# Designing a minibinder against a Sphingomonas phasin

The target is a phasin family protein from Sphingomonas.

Target sequence: MVTPRQFPFWEIELVQDRKQVPDVGIRKGDGAMAQEKFAEKSGDAMKKAGQSMKDAAGKVSANAAALNSKVIDQAEENTRAAFVALRSAASVKSVQELAKIQGDFMKEAAARSQTQIKEVGEMIAQFGKDAMTMFQPKKD

Starting binder: MKASELRRKVADLHENSPGDEAAAAELLRDFERAFDAEEDKEEYLEIAKAYFAFVILYPGFFSPDMMERIVEKANR

The predicted pose of the binder on its target:
């Protein structure tokens, strides 16, 4: 069954910030070291792992916030354009003028929607690239 | 039906029943009947303005064919 209903772009559901990342480093495959080095090396390794997880969680949270802010900006754009069109329509003195305003608004809304979809898609693609870079430490 | 009542219905729908597609479809039929019945050019324009506001709020009900008919009758 095909669902024909789509939310209008100004009603895009906001991304929830529900991800909880435990600030606990997990060591895999423990090769026991000498007791004297174990405490220092294990503490350094867990601190590094914990910081890497905290950095990753911070980037995920920042990406979600950026996406939410972008969607809100797009909703504001759509609302502002609608009010501009409505104010123009209130002052017209003929149906011909009204039809022109409506036609112009519809063309602009379609173009704006295409741009808005592209903007969100590019952000999501960049988040994926950033995630891959975090797991593949590259130098230039 | 006059533009003032149609504007009120659009506002009521938006405030009280914004997701009610059946109510929106019924309001569209009210607009169609109002355009068919109205012969005063100034009132006809006010009905068209109310319709434009309705379509902005409910873009799925936009019909280029309906707008063409509205313009055509306005020119008669």
């Amino acid at each position: 069954m095909v669902t024909p209903r789509q939310f209008p772009f100004w009603e895009i559901e906001l991304v929830q910030d529900r991800k909880q990342v435990p600030d606990v480093g997990i060591r895999k495959g423990d090769g026991a070291m000498a007791q004297e080095k174990f405490a220092e090396k294990s503490g350094d390794a867990m601190k590094k792992a914990g910081q890497s997880m905290k950095d990753a969680a911070g980037k995920v949270s920042a990406n979600a916030a950026a996406l939410n802010s972008k969607v809100i900006d797009q909703a504001e754009e759509n609302t502002r354009a609608a009010f501009v069109a409505l104010r123009s329509a209130a002052s017209v003195k003929s149906v011909q003028e009204l039809a022109k305003i409506q036609g112009d608004f519809m063309k602009e809304a379609a173009a704006r929607s295409q741009t808005q979809i592209k903007e969100v898609g590019e952000m999501i693609a960049q988040f994926g690239k950033d995630a891959m870079t975090m797991f593949q430490p590259k130098k230039d | 039906m006059k533009a003032s009542e149609l504007r009120r219905k659009v506002a009521d729908l938006h405030e009280n029943s914004p997701g009610d597609e059946a109510a929106a479809a019924e309001l569209l039929r009210d607009f169609e009947r109002a355009f068919d019945a109205e012969e005063d050019k100034e009132e006809y324009l006010e009905i068209a303005k109310a319709y434009f506001a309705f379509v902005i709020l409910y873009p799925g009900f936009f019909s280029p064919d309906m707008m063409e008919r509205i313009v055509e009758k306005a020119n008669r």

All structures and outcomes here are computed predictions rather than measurements, so real binding may differ.

## 1. Positions 21, 62 and 67

In the starting binder, Phe62 rests against target Gln102 and Met106, Met67 meets target Ala99, and Glu21 has no lasting partner. What happens with the mutations p.Glu21Leu, p.Phe62Tyr and p.Met67Asp?

The modelled interface improves, and this design becomes the current lead. Tyr62 keeps both contacts, Asp67 hydrogen-bonds to target Gln102, and Leu21 stays unengaged. Binder Tyr51 and Val55 also reach that glutamine, while Phe52 gains target Phe105. A carboxylate suits a glutamine amide and may contribute, though no mutation is tested alone.

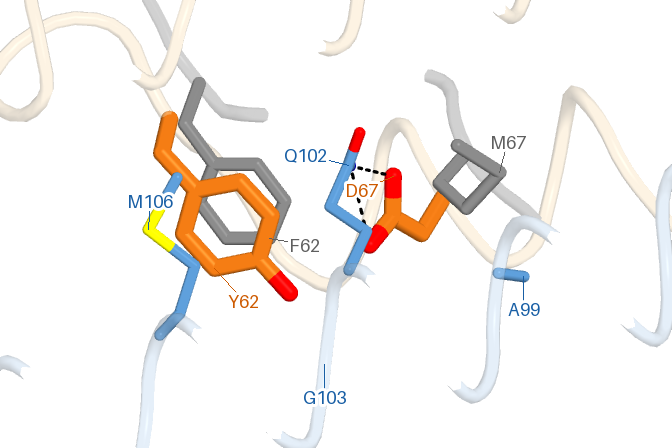
Mutations p.Phe62Tyr and p.Met67Asp, old side chains gray and new ones orange, with target Ala99, Gln102, Gly103 and Met106 in blue. Here and below, any dashes link polar atoms that lie close in one sampled model; a bond that most other predictions lack is treated as absent in the text.

## 2. Positions 21, 62 and 67

With Tyr62 against target Gln102 and Met106, Asp67 bonded to that glutamine and Leu21 free, how do p.Leu21Ile, p.Tyr62Trp and p.Asp67Asn fare?

They make the modelled interface deteriorate. Trp62 retains both partners and hydrogen-bonds to target Gln102, Asn67 switches to the backbone of target Ala99, and Ile21 remains free. Perhaps the rearranged bonds are a poor substitute for the charged one.

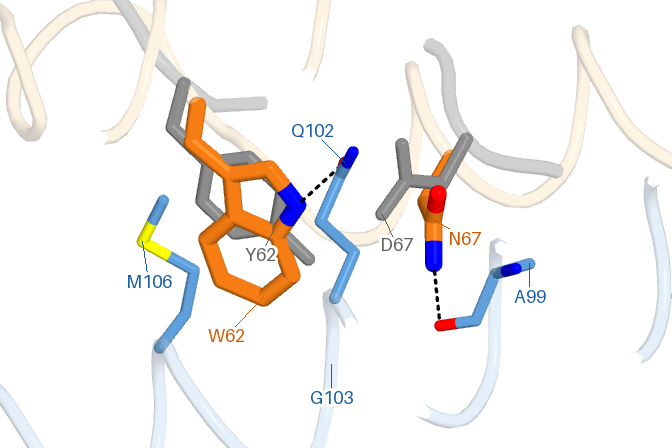
Mutations p.Tyr62Trp and p.Asp67Asn beside target Ala99, Gln102 and Met106.

## 3. Positions 45, 52 and 62

Binder Leu45 lies along target Lys93, Ser94 and Val95. Phe52 contacts target Ala85, Ala89, Leu98, Ile101, Gln102 and Phe105, and Tyr62 meets target Gln102 and Met106. What follows from p.Leu45Asp, p.Phe52Asn and p.Tyr62Ile?

The modelled interface deteriorates sharply, and the binder cannot be placed reliably. Putting small polar groups against a largely nonpolar surface is a likely cause, since they must shed water for little return.

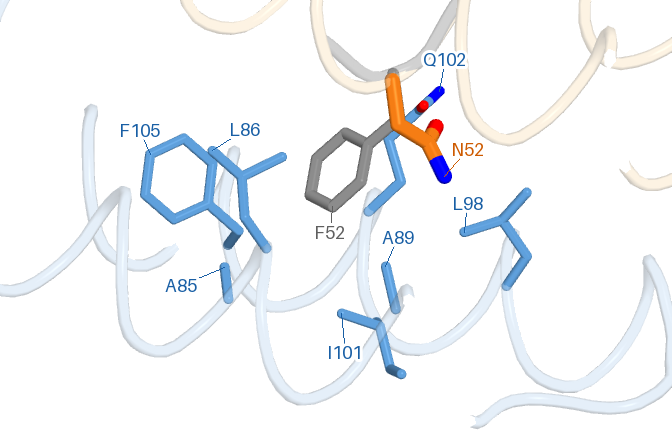
Mutation p.Phe52Asn, overlaid on the earlier pose, among target Ala85, Ala89, Leu98, Ile101 and Phe105.

## 4. Position 62

What does p.Tyr62Met do alone, replacing the ring that lies against target Gln102 and Met106?

Compared with the current lead, the modelled interface deteriorates. Met62 keeps only target Met106; binder Tyr51 also loses target Gln102, and Phe52 loses target Phe105. A rigid ring may support the surrounding packing better than a flexible chain.

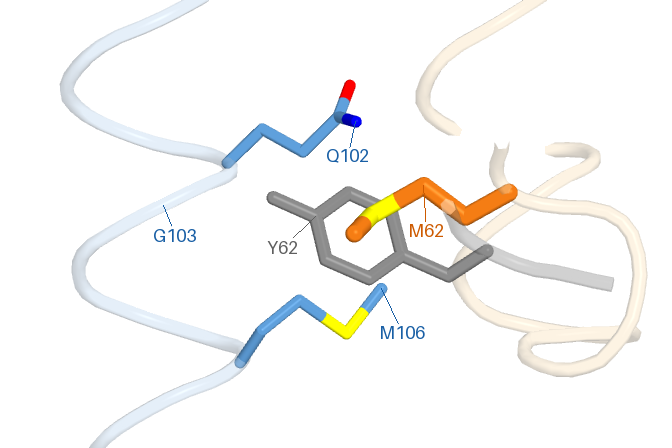
Mutation p.Tyr62Met with target Gln102, Gly103 and Met106.

## 5. Positions 45, 56 and 62

Binder Leu45 spans target Lys93 to Val95, Ile56 touches target Leu86 and Phe105, and Tyr62 meets target Gln102 and Met106. How do the nonpolar replacements p.Leu45Val, p.Ile56Val and p.Tyr62Leu compare?

A large deterioration of the modelled interface follows, leaving no dependable pose. All three side chains become smaller, which suggests that reach and shape matter alongside hydrophobicity.

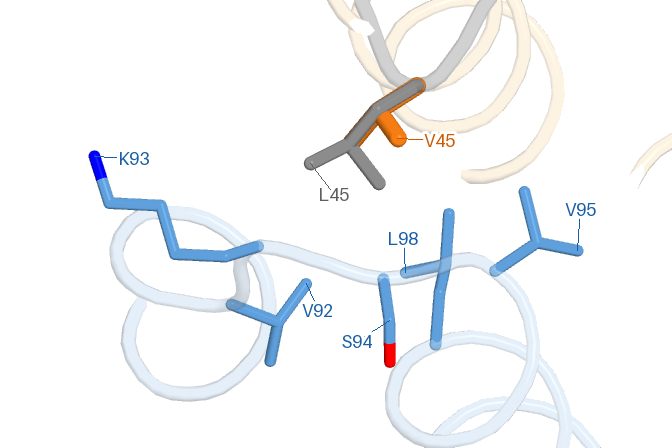
Mutation p.Leu45Val beside target Val92 to Val95 and Leu98.

## 6. Position 70

Binder Ile70 only grazes target Val95. What should we expect from p.Ile70Asn?

The modelled interface deteriorates. Asn70 grazes the same residue, so the contacts offer no explanation. Asparagine is polar and less suited to helices, and it may unsettle the binder's fourth helix.

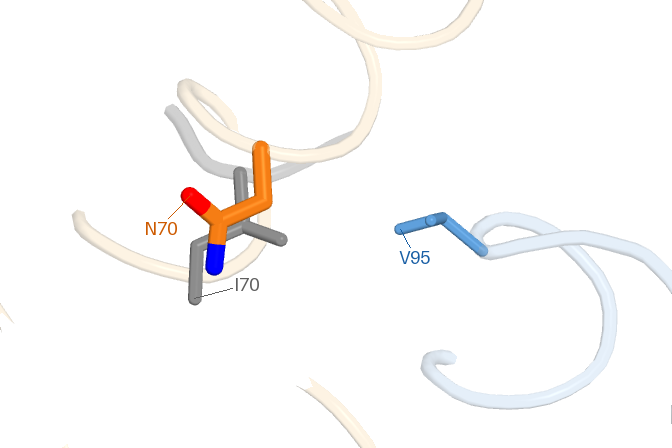
Mutation p.Ile70Asn near target Val95.

## 7. Positions 44, 49 and 56

On the binder's third helix, Tyr44 touches target Val95, Lys49 hydrogen-bonds to the backbone of target Ala90, and Ile56 meets target Leu86 and Phe105. Where do p.Tyr44Leu, p.Lys49Tyr and p.Ile56Ala take us?

The modelled interface holds about level, and the current lead stays. In a shifted pose, Leu44 disengages, while Tyr49 bonds to the backbone of target Leu86 and covers target Leu86, Ala89, Ala90 and Leu98. Ala56 meets target Ala82 and Phe105, and binder Ala53 reaches target Leu86. Gains plausibly offset losses.

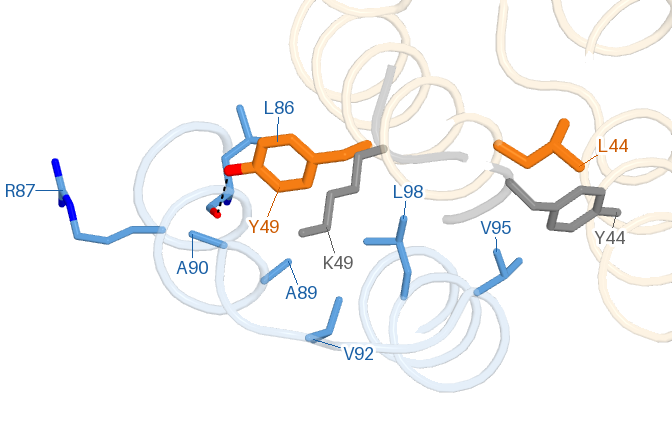
Mutations p.Lys49Tyr and p.Tyr44Leu with target Leu86, Ala89, Ala90, Val95 and Leu98.

## 8. Positions 19, 55 and 62

Binder Val55 and Tyr62 both contact target Gln102 and Met106, whereas Gly19 has no regular partner. What comes of p.Gly19Asp, p.Val55Gln and p.Tyr62Met?

There is little net change in the modelled interface, and none is kept. Gln55 hydrogen-bonds to target Gln102, which binder Tyr51 releases; Met62 touches only target Met106, and Asp19 stays free. Since Met62 alone is unfavorable, the new bond may compensate.

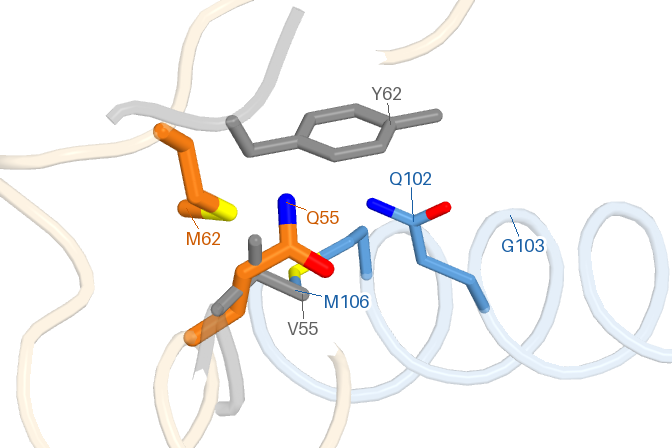
Mutations p.Tyr62Met and p.Val55Gln beside target Gln102 and Met106.

## 9. Position 44

Binder Tyr44 leans on target Val95. How does a larger ring, through p.Tyr44Trp, affect things?

The modelled interface deteriorates greatly, with no trustworthy placement of the binder. Leucine is tolerated here among the mutations of step 7, so tryptophan's bulk seems a likelier problem than the loss of tyrosine.

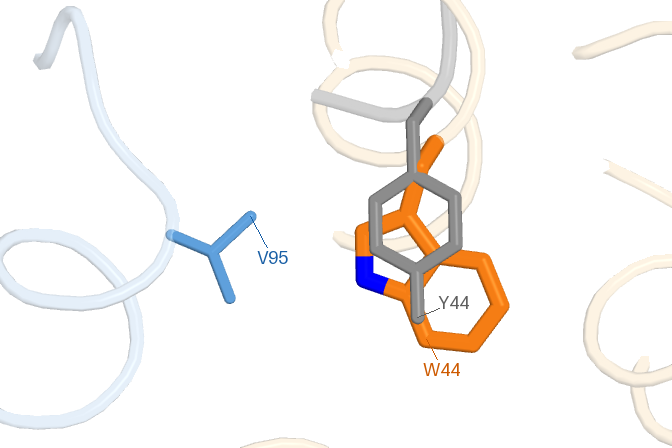
Mutation p.Tyr44Trp next to target Val95.

## 10. Position 61

Phe61 sits in a binder loop without a persistent target contact. What does p.Phe61Trp bring?

It brings a deterioration in the modelled interface. Trp61 brushes target Gln6, the pose moves, and binder Phe52 loses target Phe105. A marginal contact appears to come at the expense of central packing.

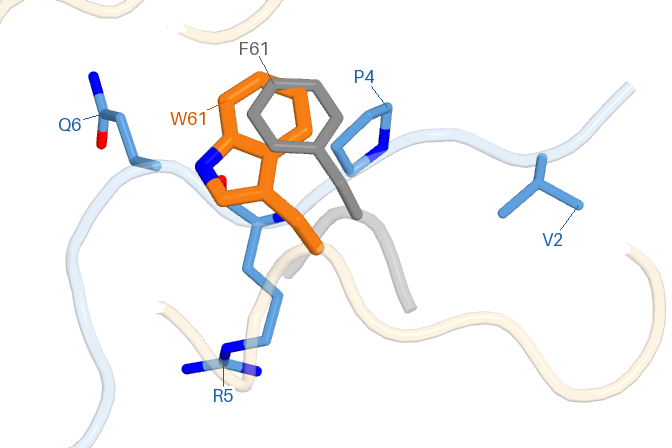
Mutation p.Phe61Trp with target Val2, Pro4, Arg5 and Gln6.

## 11. Positions 53, 60 and 70

Binder Ala53, Gly60 and Ile70 lightly touch target Leu86, Val2 and Val95, respectively. What is the effect of p.Ala53Leu, p.Gly60Glu and p.Ile70Met?

Together they improve the modelled interface, and all enter the current lead. Leu53 settles against target Leu86, Glu60 skims target Gln6 and Pro8, and Met70 skims target Val95 and Gln102. Leucine's longer nonpolar reach is a plausible reason, although its share is not isolated.

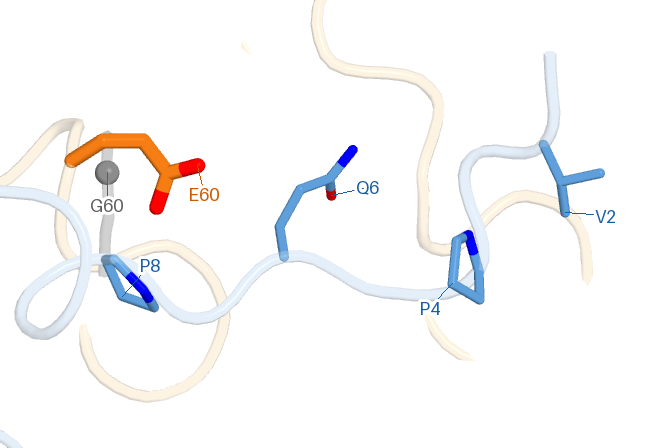
Mutation p.Gly60Glu near target Val2, Pro4, Gln6 and Pro8.

## 12. Positions 45, 52 and 71

Binder Leu45 follows target Lys93 to Val95, Phe52 nestles among target residues including Leu86, Leu98 and Phe105, and Val71 meets target Gln96. How does the design respond to p.Leu45Ser, p.Phe52Glu and p.Val71Phe?

Its modelled interface deteriorates severely, and the pose becomes uncertain. As in step 3, positions 45 and 52 both turn polar. Burying glutamate's charge is probably costly, and Phe71 may add crowding.

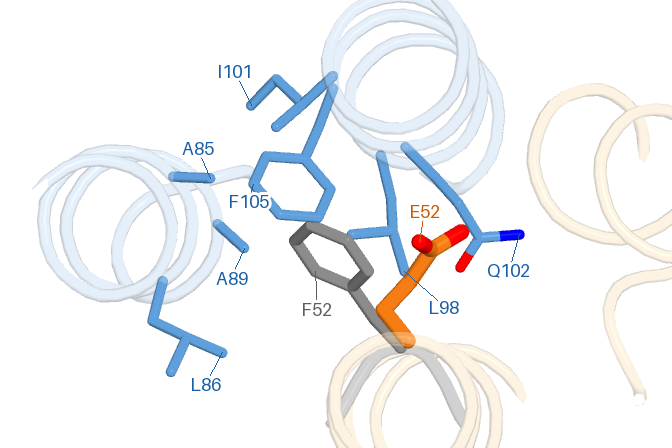
Mutation p.Phe52Glu, overlaid on the earlier pose, among target Leu86, Ala89, Leu98, Ile101 and Phe105.

## 13. Position 51

Binder Tyr51 lies against target Gln102. Which way does p.Tyr51His move the design?

The modelled interface improves, so His51 joins the current lead. It scarcely reaches target Gln102, and binder Val55 loses target Met106. However, Met70 now packs against target Val95 and Ala99, and Val71 gains target Val95. The smaller ring may let the binder's fourth helix sit closer.

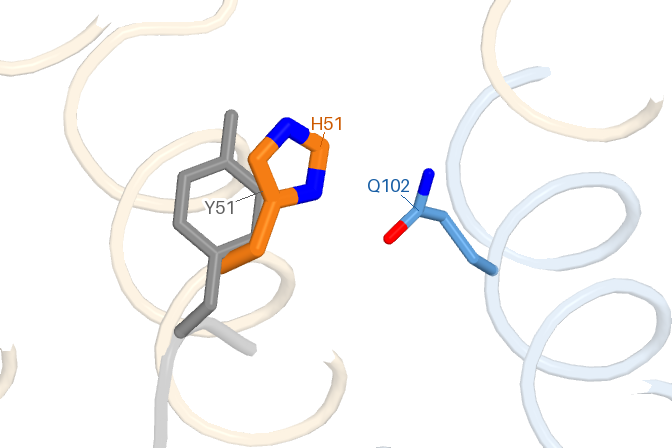
Mutation p.Tyr51His beside target Gln102.

## 14. Positions 21, 45 and 67

Binder Leu21 now brushes target Arg5, Leu45 covers target Val92 to Val95 and Leu98, and Asp67 bonds to target Gln102. What results from p.Leu21Phe, p.Leu45Phe and p.Asp67Phe?

The result is a steep deterioration of the modelled interface, without a credible pose. Phe67 cannot make aspartate's hydrogen bond, and Phe45 may be too bulky for its site; either could contribute.

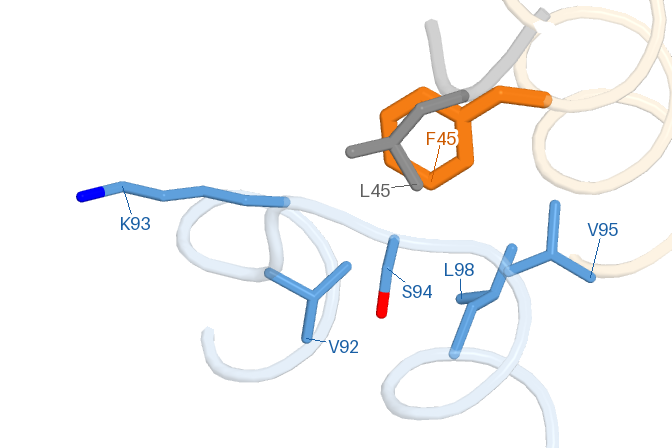
Mutation p.Leu45Phe with target Val92 to Val95 and Leu98.

## 15. Position 57

Binder Leu57 has no stable partner on the target. Does moving its branch point with p.Leu57Ile matter?

The modelled interface fares about the same, and the current lead keeps leucine. Ile57 does contact target Trp10, but this addition outside the main helical site apparently offers little.

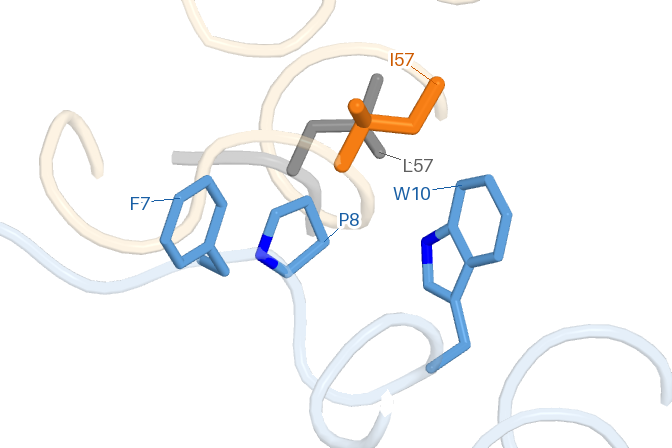
Mutation p.Leu57Ile near target Phe7, Pro8 and Trp10.

## 16. Positions 55, 56 and 57

Binder Val55 meets target Gln102, Ile56 meets target Leu86 and Phe105, and Leu57 is unengaged. What do p.Val55Ala, p.Ile56Ala and p.Leu57Phe produce?

Here the modelled interface deteriorates heavily. The pose shifts, both alanines make only glancing contacts, and Phe57 finds no steady partner. Binder Asp67 gains target Ala99, but Met70 loses target Val95 and Ala99. Lost packing is a likely cause; in step 7, where Ala56 is tolerated, Tyr49 may make up for it.

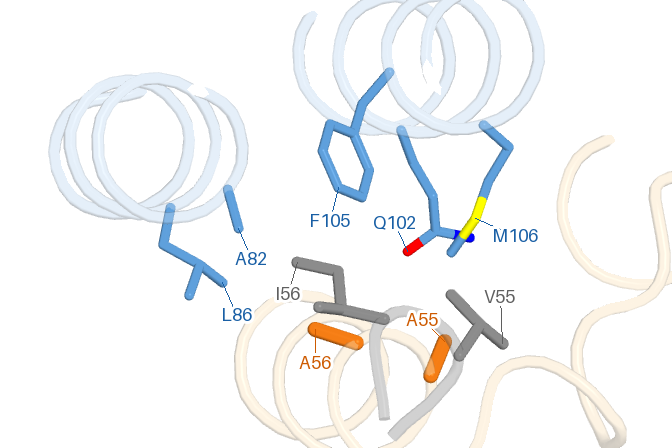
Mutations p.Ile56Ala and p.Val55Ala with target Leu86, Gln102, Phe105 and Met106.

## 17. Positions 56, 57 and 62

With Ile56 against target Leu86 and Phe105, Tyr62 against target Gln102 and Met106, and Leu57 free, how do p.Ile56Phe, p.Leu57Ala and p.Tyr62Asp turn out?

The modelled interface deteriorates by a wide margin, and no pose is convincing enough to read contacts from. Crowding at position 56 and a charge replacing the ring at 62 are both possible causes.

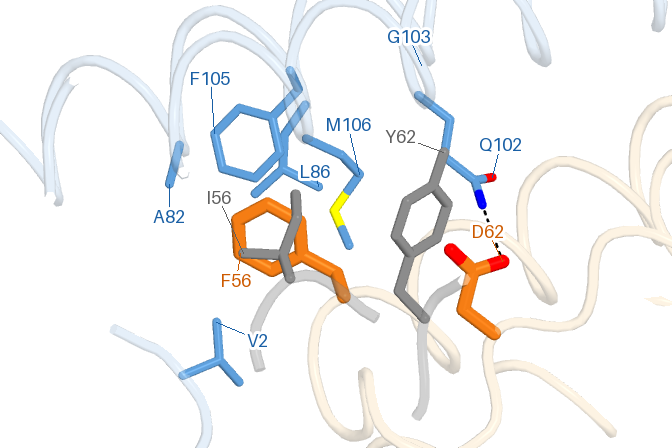
Mutations p.Ile56Phe and p.Tyr62Asp beside target Leu86, Gln102, Phe105 and Met106.

## 18. Positions 67, 70 and 71

Binder Asp67 bonds to target Gln102, Met70 rests on target Val95 and Ala99, and Val71 touches target Val95 and Gln96. What about p.Asp67Ala, p.Met70Phe and p.Val71Ala?

These cause the modelled interface to deteriorate strongly. Ala67 disengages, Phe70 hardly reaches target Val95, and Ala71 bonds through its backbone to target Gln96. Binder Ala48 gains target Val95, but Leu45 loses target Val92 and Leu98, and Phe52 loses target Leu86. The fourth helix seems to help seat the third.

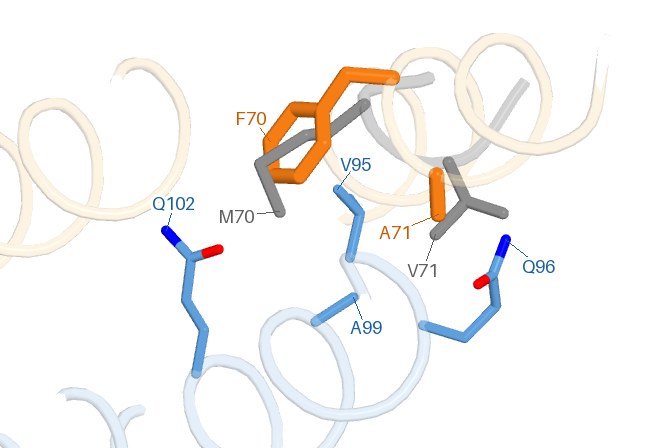
Mutations p.Val71Ala and p.Met70Phe with target Val95, Gln96, Ala99 and Gln102.

## What this target asks of a binder

The best design comes from step 13 and carries p.Glu21Leu, p.Tyr51His, p.Ala53Leu, p.Gly60Glu, p.Phe62Tyr, p.Met67Asp and p.Ile70Met. Its modelled interface improves greatly on the start and is predicted with confidence.

Final binder: MKASELRRKVADLHENSPGDLAAAAELLRDFERAFDAEEDKEEYLEIAKAHFLFVILYPEFYSPDMDERMVEKANR

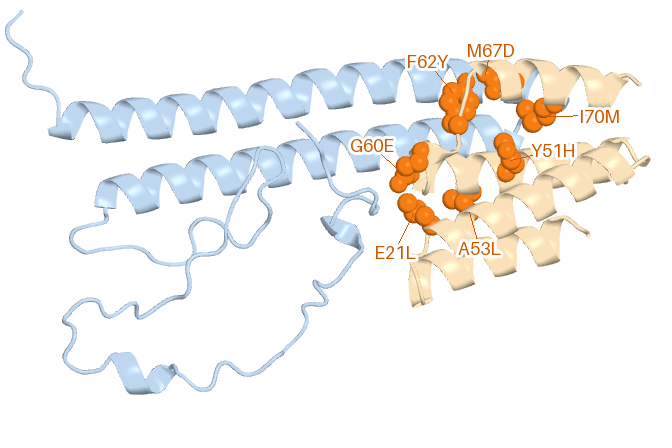
The final complex, target pale blue and binder pale orange, with side chains that differ from the start as orange spheres.

The predictions favor a closely fitted nonpolar face on the binder's third helix. Phe52 sits centrally against target Ala85, Leu86, Ala89, Leu98, Ile101, Gln102 and Phe105. Leu45 covers target Val92 to Val95 and Leu98, while Leu53 and Ile56 share target Leu86. The evidence for these positions comes from combined mutations, so their individual preferences are inferred.

Around that face, the predictions favor tyrosine at binder position 62, a hydrogen-bond acceptor for target Gln102 such as Asp67, and histidine over tyrosine at 51. The binder's nonpolar Met70 and Val71 join Tyr44 and Ala74 around target Val95. Lys49 bonds to the backbone of target Ala90, and Asn75 to target Gln96.

They disfavor polar replacements at binder positions 45 and 52 together, tryptophan at 44 or 61, asparagine at 70, and trimming several contacting side chains without replacing their packing. A new contact seems worth having only if the central fit survives it.